Tuning an antibody against a MerR family regulator

The target is a bacterial transcriptional regulator of the MerR family, possibly a single domain of it. The site is a surface of helices and loops, where several arginines lie among hydrophobic side chains.

Target sequence: MIRKERLPVLEGLVLEEDYSLTLRQICRICTVHTEHILELVEEGILEPTGTTVEQYRFRVDSLRRVQVSCRLQQDLGINLAGVALAVDLLEEIEQLRSRLGFEESD

Starting antibody Fv: VH: QVQLKQSGAELMKPGASVKISCKATGYTFTFELIEWVKQRPGHGLEWIGEINLRTGKTNYNEKFKGKATLTADTSSNTAYMQLSSLTSEDSAVYYCARLSIILEDEEIFLALDFWGQGTSVTVSS VL: DIQLTQSPASLSASVGETVTITCRASGNLDNALAWYQQKQGKSPQLLVYNANLLADGVPSRFSGSGSGTQYSLKINSLQPEDFGNYYCQHDYGTLYTFGGGTKLELK

Co-folded model of the target and the binder:
């Protein structure tokens, strides 16, 4: 089945399907350098499968993590350890809101 | 359905500047890459650069640095390309195209599946 | 930069023939290669992506193949609407490169 999707729809599909991105694809989509993505992996912000850089596969929700991480670093100037904590907390908040029925449909 | 509509043809004098628009319609998006491509008569296709409509981040073909400037207006989903210091070498048809994310069998693919109609720029001698 | 060498530069064929256009890369593309058709006076249209996947609405008489540095576009049983120009293109890394093109003409 062939679908042409926008990134917000793609991010939603991560919850229902097991899509993955290569390192090349994530760098391309987010318009960031390979070195930046590798820093996020080393810090645990991104957790790809695979044993070598060429074999890395990232979940689609990694796109949101990269976007949030870049904004936190750029806007707040916090280090990567702080970024890792902030990203985890933001996702926990989003998850808790979903369970409480705070859906952002429309 | 996705459409890329480009601004109309331009007749320019040497040394002038021109700004070409590419408006995306038929969808709302968060991460959208617009590619710009040059085609001179009788020549092939040459990539100029790309811009992310949401972040404004750009990548350029080194050949076009200093010649082309890519900008975007996210509120109108419009990309712009400005060509400066025009010469006869800049006479061409310029295309914008969208990089699409294609989902197939739990795999993700990238492709330029939507192209604008092209904008002809003619630089008189 | 990975360069693309497309051959032949031009090709004459009759309706009903089968033709093959090739694209050779100066380095491994990992199947990050696409094929486009451009008819006279029109914008390019995507035919094949990821080396061998047909774009939506493309007739099954078109097929892409290859890997690594060698790629091909095959058109079985040519139809009158298939004449025009064909380009390969890669987007390996953050750069786009197009092949020189192949003009497919009615014999």
């Amino acid at each position: 089945m062939i679908r042409k999707e926008r990134l917000p729809v793609l991010e939603g599909l991560v919850l229902e399907e097991d899509y993955s991105l290569t390192l090349r694809q994530i760098c391309r989509i987010c318009t960031v350098h390979t070195e930046h993505i590798l820093e996020l992996v080393e810090e645990g912000i991104l957790e790809p499968t695979g044993t070598t850089v060429e074999q890395y596969r990232f979940r689609v929700d990694s796109l949101r993590r990269v976007q949030v991480s870049c904004r936190l670093q750029q806007d707040l100037g916090i280090n990567l350890a702080g970024v890792a904590l902030a990203v985890d907390l933001l996702e926990e908040i989003e998850q808790l809101r979903s369970r409480l029925g705070f859906e952002e449909s429309d | 359905q996705v459409q890329l509509k480009q601004s109309g043809a331009e007749l320019m004098k040497p040394g002038a500047s021109v700004k070409i628009s590419c408006k995306a319609t038929g969808y709302t998006f968060t991460f959208e890459l617009i590619e710009w491509v040059k085609q001179r008569p009788g020549h092939g296709l040459e990539w100029i650069g790309e811009i992310n409509l949401r972040t404004g981040k750009t990548n350029y073909n080194e050949k076009f640095k200093g010649k082309a400037t890519l900008t975007a207006d996210t509120s109108s989903n419009t990309a712009y390309m400005q060509l400066s210091s025009l010469t006869s070498e800049d006479s061409a048809v310029y295309y914008c195209a969208r990089l699409s994310i294609i989902l197939e069998d739990e795999e993700i693919f990238l492709a330029l599946d939507f192209w604008g109609q092209g904008t002809s720029v003619t630089v008189s001698s | 930069d990975i360069q693309l060498t497309q051959s032949p530069a031009s090709l004459s064929a009759s309706v009903g023939e089968t033709v093959t256009i090739t694209c050779r890369a100066s380095g491994n593309l990992d199947n990050a290669l696409a094929w486009y058709q451009q008819k006279q006076g029109k914008s390019p249209q995507l035919l094949v992506y990821n080396a061998n996947l047909l774009a939506d609405g493309v007739p099954s008489r078109f097929s892409g193949s290859g890997s690594g540095t060698q790629y091909s576009l095959k058109i079985n049983s040519l139809q009158p609407e298939d004449f025009g120009n064909y380009y390969c293109q890669h987007d390996y890394g953050t750069l786009y490169t197009f092949g020189g093109g192949t003009k497919l003409e009615l014999k």

The structures and outcomes here all come from computation, and none has been measured. Antibody residues carry H: or L: for the heavy or light chain and are numbered sequentially along each, while target residues have no prefix.

In the starting model, H:E35, H:E50 and L:D91 form salt bridges with R28, and L:D91 also pairs with R24. CDR-H3 lays hydrophobic side chains against Y19, L21 and I29. Each round mutates the best design so far, called the template.

Q: Does the variant with H:F29G, H:L103I and L:T94N lose affinity for the target?

A: No, predicted affinity is roughly preserved, and the template stays. In CDR-H1, glycine gives up the ring that lay against R6. In CDR-H3, H:I103 keeps Y19 but loses E5 and L13, while L:N94 in CDR-L3 gains a hydrogen bond to the V32 backbone. These losses and gains may offset one another.

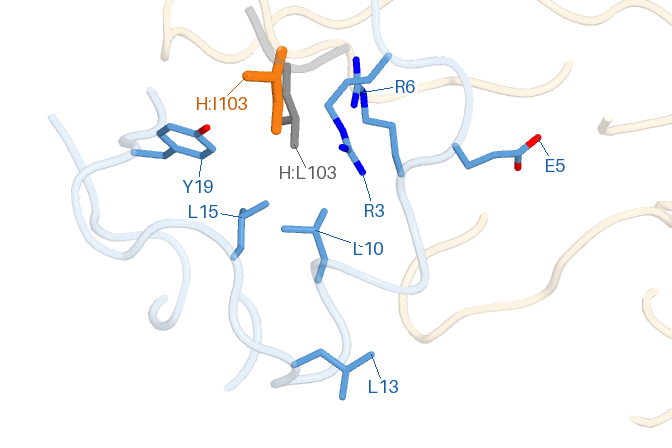
H:L103I near E5, L13 and Y19, with the old side chain gray, the new one orange and target residues blue. Each close-up shows one of several predicted models, with close polar atoms joined by dashes; the text counts only contacts that most of the models share.

Q: After H:Y27M, how well does this binder bind?

A: About as well as before, the model predicts, so the mutation is not kept. This CDR-H1 tyrosine only grazes R6, and methionine finds no lasting contact, which suggests there is little to lose here in this template.

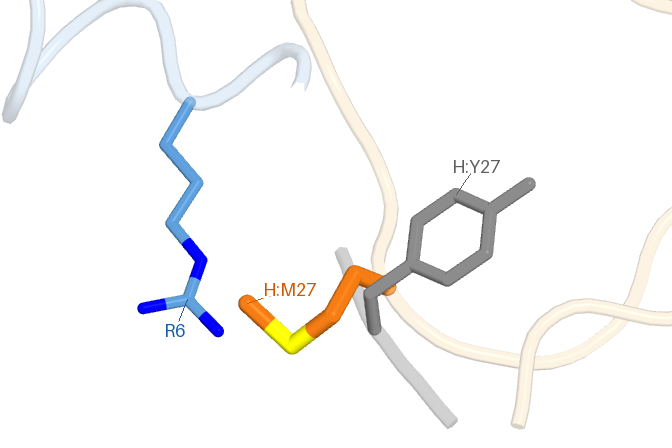
H:Y27M beside target R6.

Q: Will the target be bound less tightly after H:K57L?

A: No, more tightly, by prediction, and this variant becomes the template. Both side chains rest against T31 from CDR-H2, and elsewhere H:F31 gains contact with I29. Leucine plausibly helps by keeping the packing while removing a positive charge near an arginine-rich surface.

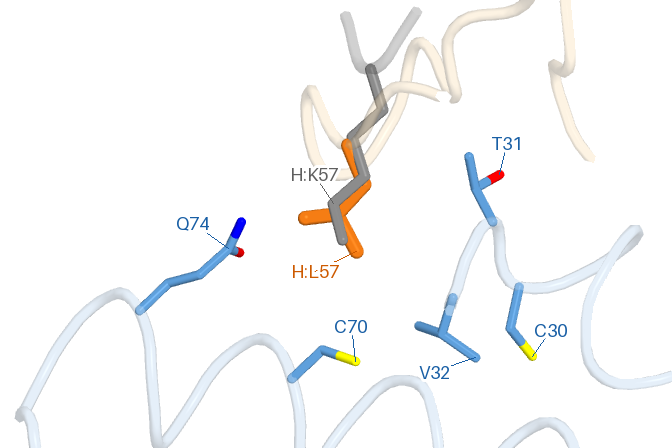
H:K57L with target T31, C70 and their neighbours.

Q: Would H:F29S, H:L103V and L:Y92K hurt how this binder sticks to the target?

A: No, they are expected to help, and all three enter the template. H:S29 settles against V9, which phenylalanine only brushed, and H:V103 adds L7 to its Y19 contact. In CDR-L3, L:K92 largely gives up the tyrosine's packing against R24. Meanwhile H:E106 moves away from the like-charged D18 and meets Y19. Closer packing and less repulsion could explain the gain, but no single mutation can be credited.

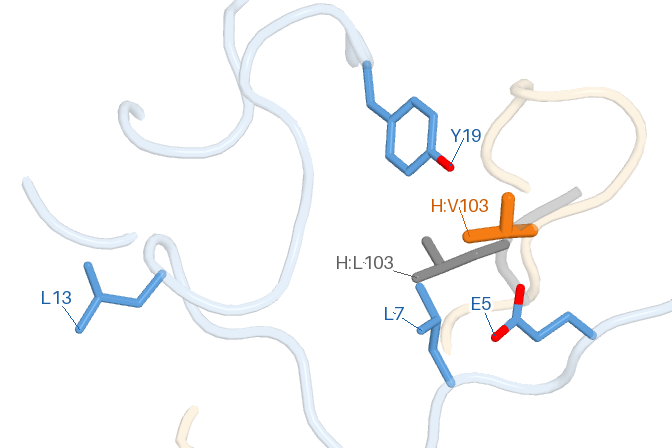
H:L103V among target E5, L7, L13 and Y19.

Q: What is the expected binding outcome of H:F31M, H:I101F and H:D105L relative to the template?

A: Likely much impaired, so the template stands. H:F31 in CDR-H1 sat against I29, L63 and Q67, and methionine holds none of them. In CDR-H3, the larger H:F101 keeps I29 and adds L10, while H:L105 loses a faint contact with I2. The antibody shifts, and the salt bridge from H:D113 to R6 breaks. Losing the ring at H:31 is a plausible cause, though the bulk at H:101 may contribute.

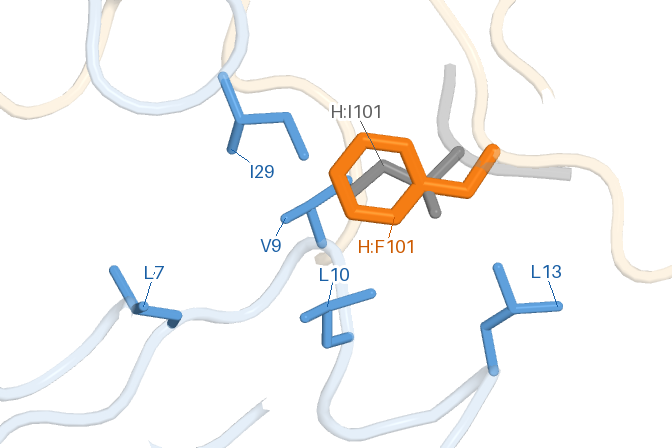
H:I101F near target L7, L10 and I29.

Q: Does the variant with H:S29W, H:D113W and L:Y96W bind less or more avidly than the template?

A: Less avidly in the prediction, and it is set aside. H:W29 contacts L10 in place of V9, and L:W96 in CDR-L3 lies against R28 as tyrosine did. In CDR-H3, H:W113 loses the salt bridge to R6 without replacing it. The binding position changes, also separating H:E35 from R28. The added rings apparently cannot make up for the lost charge pairs.

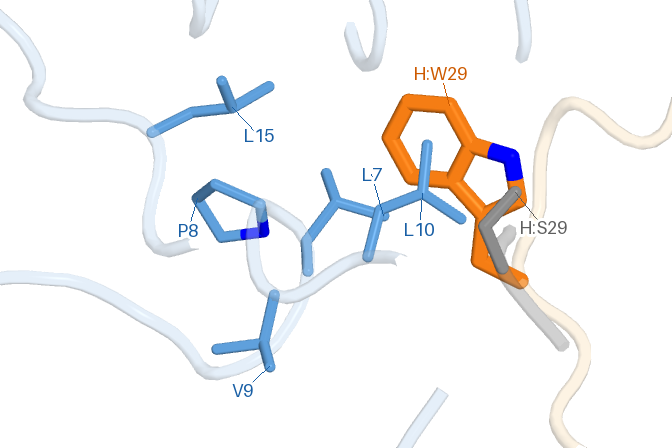
H:S29W beside target P8, V9 and L10.

Q: Does the variant with H:R54G, H:L110M and L:D91Y lose affinity for the target?

A: Yes, modelled affinity falls, and the template is unchanged. L:Y91 in CDR-L3 loses the aspartate's salt bridges to R24 and R28. H:M110 in CDR-H3 keeps R28 but lets go of Q25 and I29, while H:G54 in CDR-H2 adds a backbone hydrogen bond to Q67. The antibody resettles with further CDR-H2 hydrogen bonds but without the bridge from H:E35 to R28. A weaker acidic grip on R28 probably outweighs the gains.

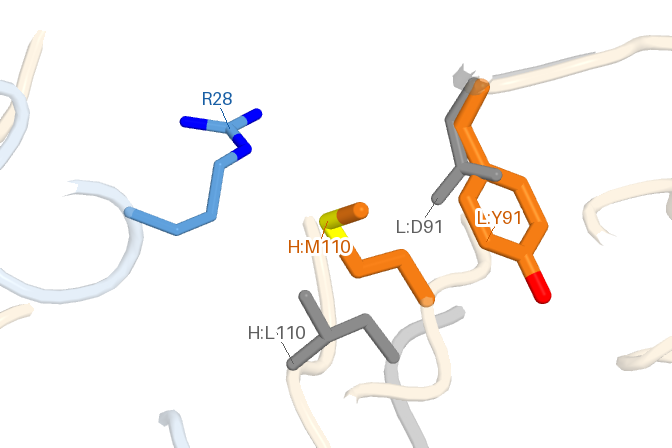
H:L110M and L:D91Y around target R28, with the old binder laid onto the new pose.

Q: After H:F31Y, H:N52Q and H:V103L, how well does this binder bind?

A: Better than before, as computed, and all three are carried forward. H:Y31 keeps the ring's contacts with I29, L63 and Q67, adds L7, and hydrogen bonds to the R64 backbone. The longer H:Q52 in CDR-H2 retains a hydrogen bond to the I29 backbone and also reaches C30 and T31. Leucine, restored at H:103, meets L10, V14 and Y19 and pairs backbone to backbone with E5. Each seems to extend an existing fit, though their shares of the gain are unknown.

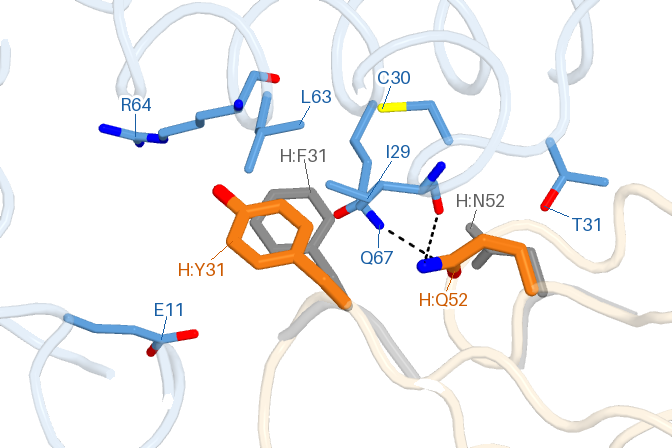
H:F31Y and H:N52Q with target I29, C30, T31, L63, R64 and Q67.

Q: Will the target be bound less tightly after L:T94S?

A: No, about equally tightly in the model, so the template keeps threonine. Neither residue has a persistent target contact, and the missing methyl group presumably goes unnoticed.

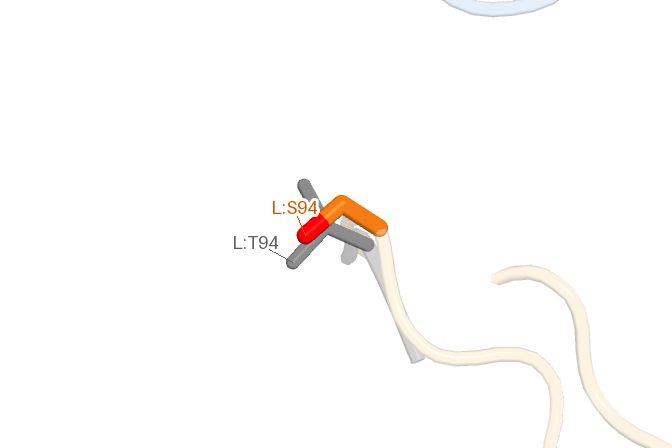
L:T94S, with no target residue close enough to draw.

Q: Would H:S100G, L:Y49I and L:D91Y hurt how this binder sticks to the target?

A: Yes, they are predicted to hurt badly and are dropped. The variant cannot be placed reliably on the target, so only the old contacts offer clues. H:S100 in CDR-H3 skimmed R6, framework residue L:Y49 lay against K4, and L:D91 bridged R24 and R28. This second setback involving L:D91Y suggests that the acid matters, although neither round isolates it.

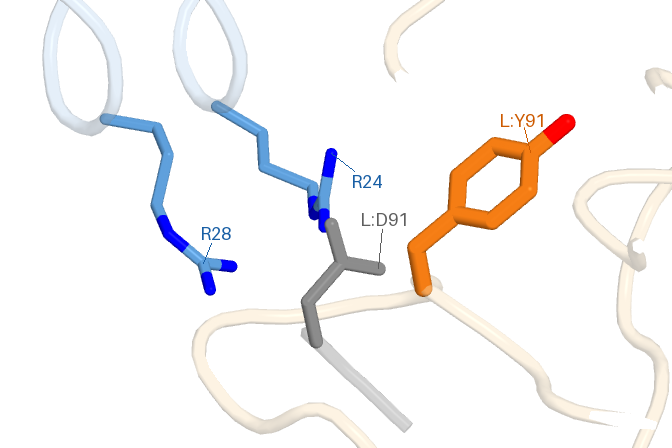
L:D91Y with target R24 and R28.

Q: What binding outcome is expected from H:S29H, H:Y31I and H:R54D relative to the template?

A: Likely severely impaired, and none is adopted. H:D54 turns a like-charge encounter with R71 into a salt bridge, which looks favorable. However, H:I31 retains only Q67 of the tyrosine's partners, and H:H29 trades P8 and a hydrogen bond to E11 for contact with R6. H:Y27 also loses its packing against P8 and V9, and H:E35 its bridge to R28. The new charge pair seems too little to repay the disruption across CDR-H1.

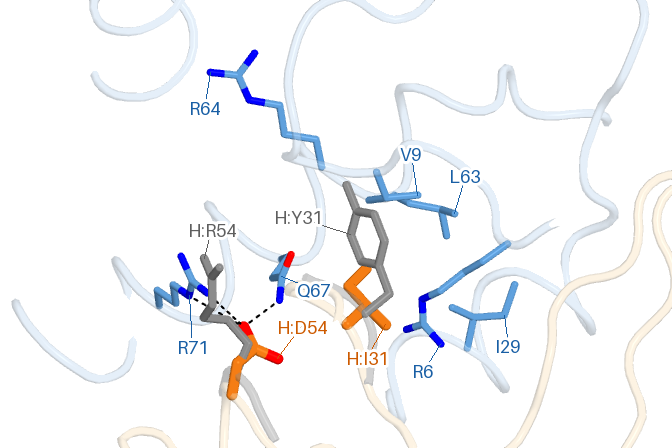
H:Y31I and H:R54D near target I29, L63, Q67 and R71.

Q: Does the variant with H:E35R, H:R54I and H:F109L bind less or more avidly than the template?

A: Far less avidly, by prediction, so the template holds. No dependable arrangement of the complex emerges. Previously H:E35 in CDR-H1 paired with R28, H:R54 leaned on Q67, and H:F109 in CDR-H3 hardly reached Q25. Putting a positive charge where an acid met R28 is the most obvious suspect, but the other mutations cannot be cleared.

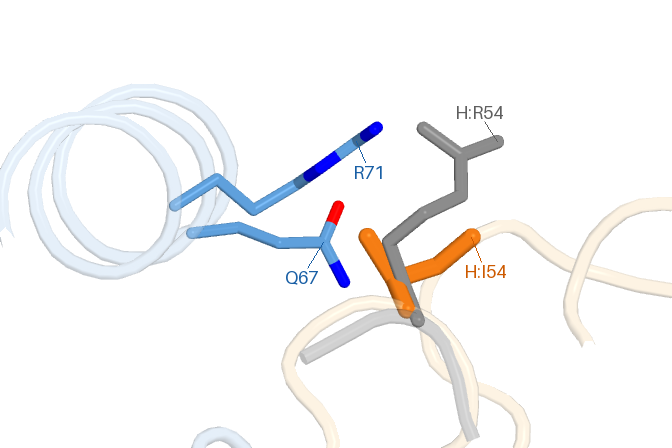
H:R54I beside target Q67 and R71.

Q: Does the variant with H:L33F, H:I101D and H:D105R lose affinity for the target?

A: Yes, the predicted loss is large, and the variant is discarded. Its position on the target is too uncertain to read. In the template, H:L33 in CDR-H1 touches R28, H:D105 has no stable partner, and H:I101 nestles against L7 and I29 with a backbone hydrogen bond to L7. Burying aspartate among those hydrophobic residues would probably be costly, and phenylalanine might crowd R28.

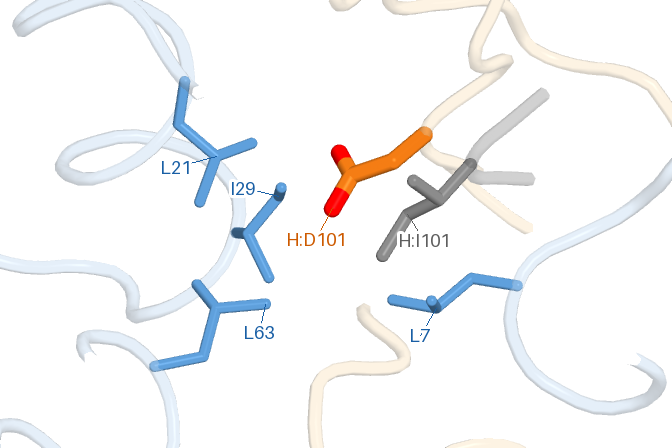
H:I101D among target L7, L21, I29 and L63, with the variant laid onto the template's pose.

Q: After H:D105N, how well does this binder bind?

A: It is predicted to bind about as well as before, and aspartate stays. The neutral amide picks up a contact with I2, as does H:E104, but touching this end of the target appears to add little.

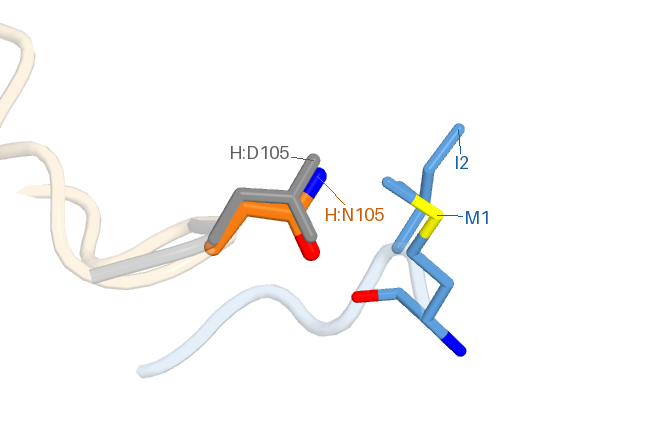
H:D105N beside target M1 and I2.

Q: Will the target be bound less tightly after H:T58Y?

A: Yes, much less tightly according to the model, so threonine is retained. Both residues make only glancing contact with T31 from CDR-H2, and the contacts do not explain the drop.

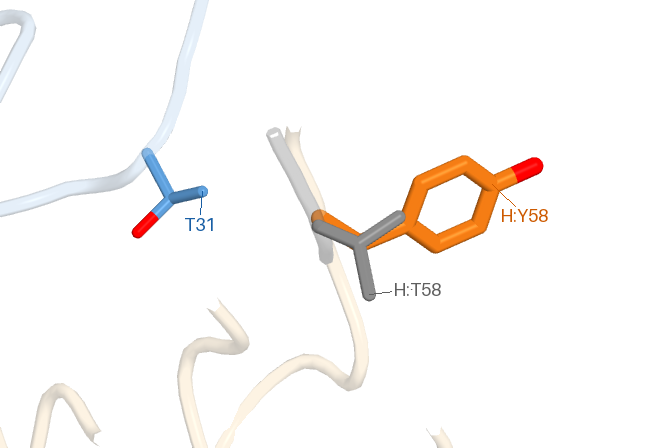
H:T58Y near target T31.

The best design overall is the template from the eighth round. It differs from the start by H:F29S, H:F31Y, H:N52Q, H:K57L and L:Y92K. It is predicted to bind far better than the starting antibody, with moderate confidence in the modelled interface.

Final design: VH: QVQLKQSGAELMKPGASVKISCKATGYTSTYELIEWVKQRPGHGLEWIGEIQLRTGLTNYNEKFKGKATLTADTSSNTAYMQLSSLTSEDSAVYYCARLSIILEDEEIFLALDFWGQGTSVTVSS VL: DIQLTQSPASLSASVGETVTITCRASGNLDNALAWYQQKQGKSPQLLVYNANLLADGVPSRFSGSGSGTQYSLKINSLQPEDFGNYYCQHDKGTLYTFGGGTKLELK

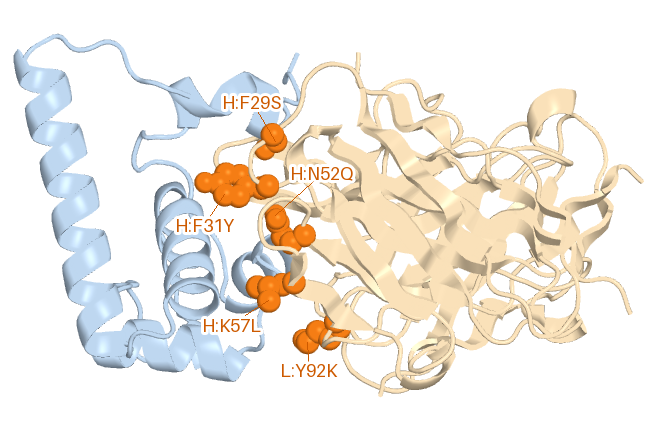
The whole final complex, with the target pale blue, the binder pale orange and side chains that differ from the start as orange spheres.

Against this target, the predictions favor acids facing the arginines: H:E35, H:E50 and L:D91 around R28, L:D91 also at R24, and H:D113 at R6. Beside these they favor hydrophobic CDR-H3 side chains, with H:I101 against L7 and I29, H:L103 and H:I108 against Y19, and H:L110 across Q25, R28 and I29. The preferred design also has an aromatic ring at H:31, tyrosine in combination with glutamine at H:52, and a small serine at H:29. Leucine in place of lysine at H:57 is the only gain traced to a single mutation.

The predictions disfavor variants that remove or reverse those acids, lose the ring at H:31, or put charge or extra bulk at H:101, although each of these lessons rests on grouped mutations. Tyrosine at H:58 is disfavored on its own. Conservative changes at L:94 and H:105 make little difference, and new contacts elsewhere do not appear to compensate for loosening the hold on R28.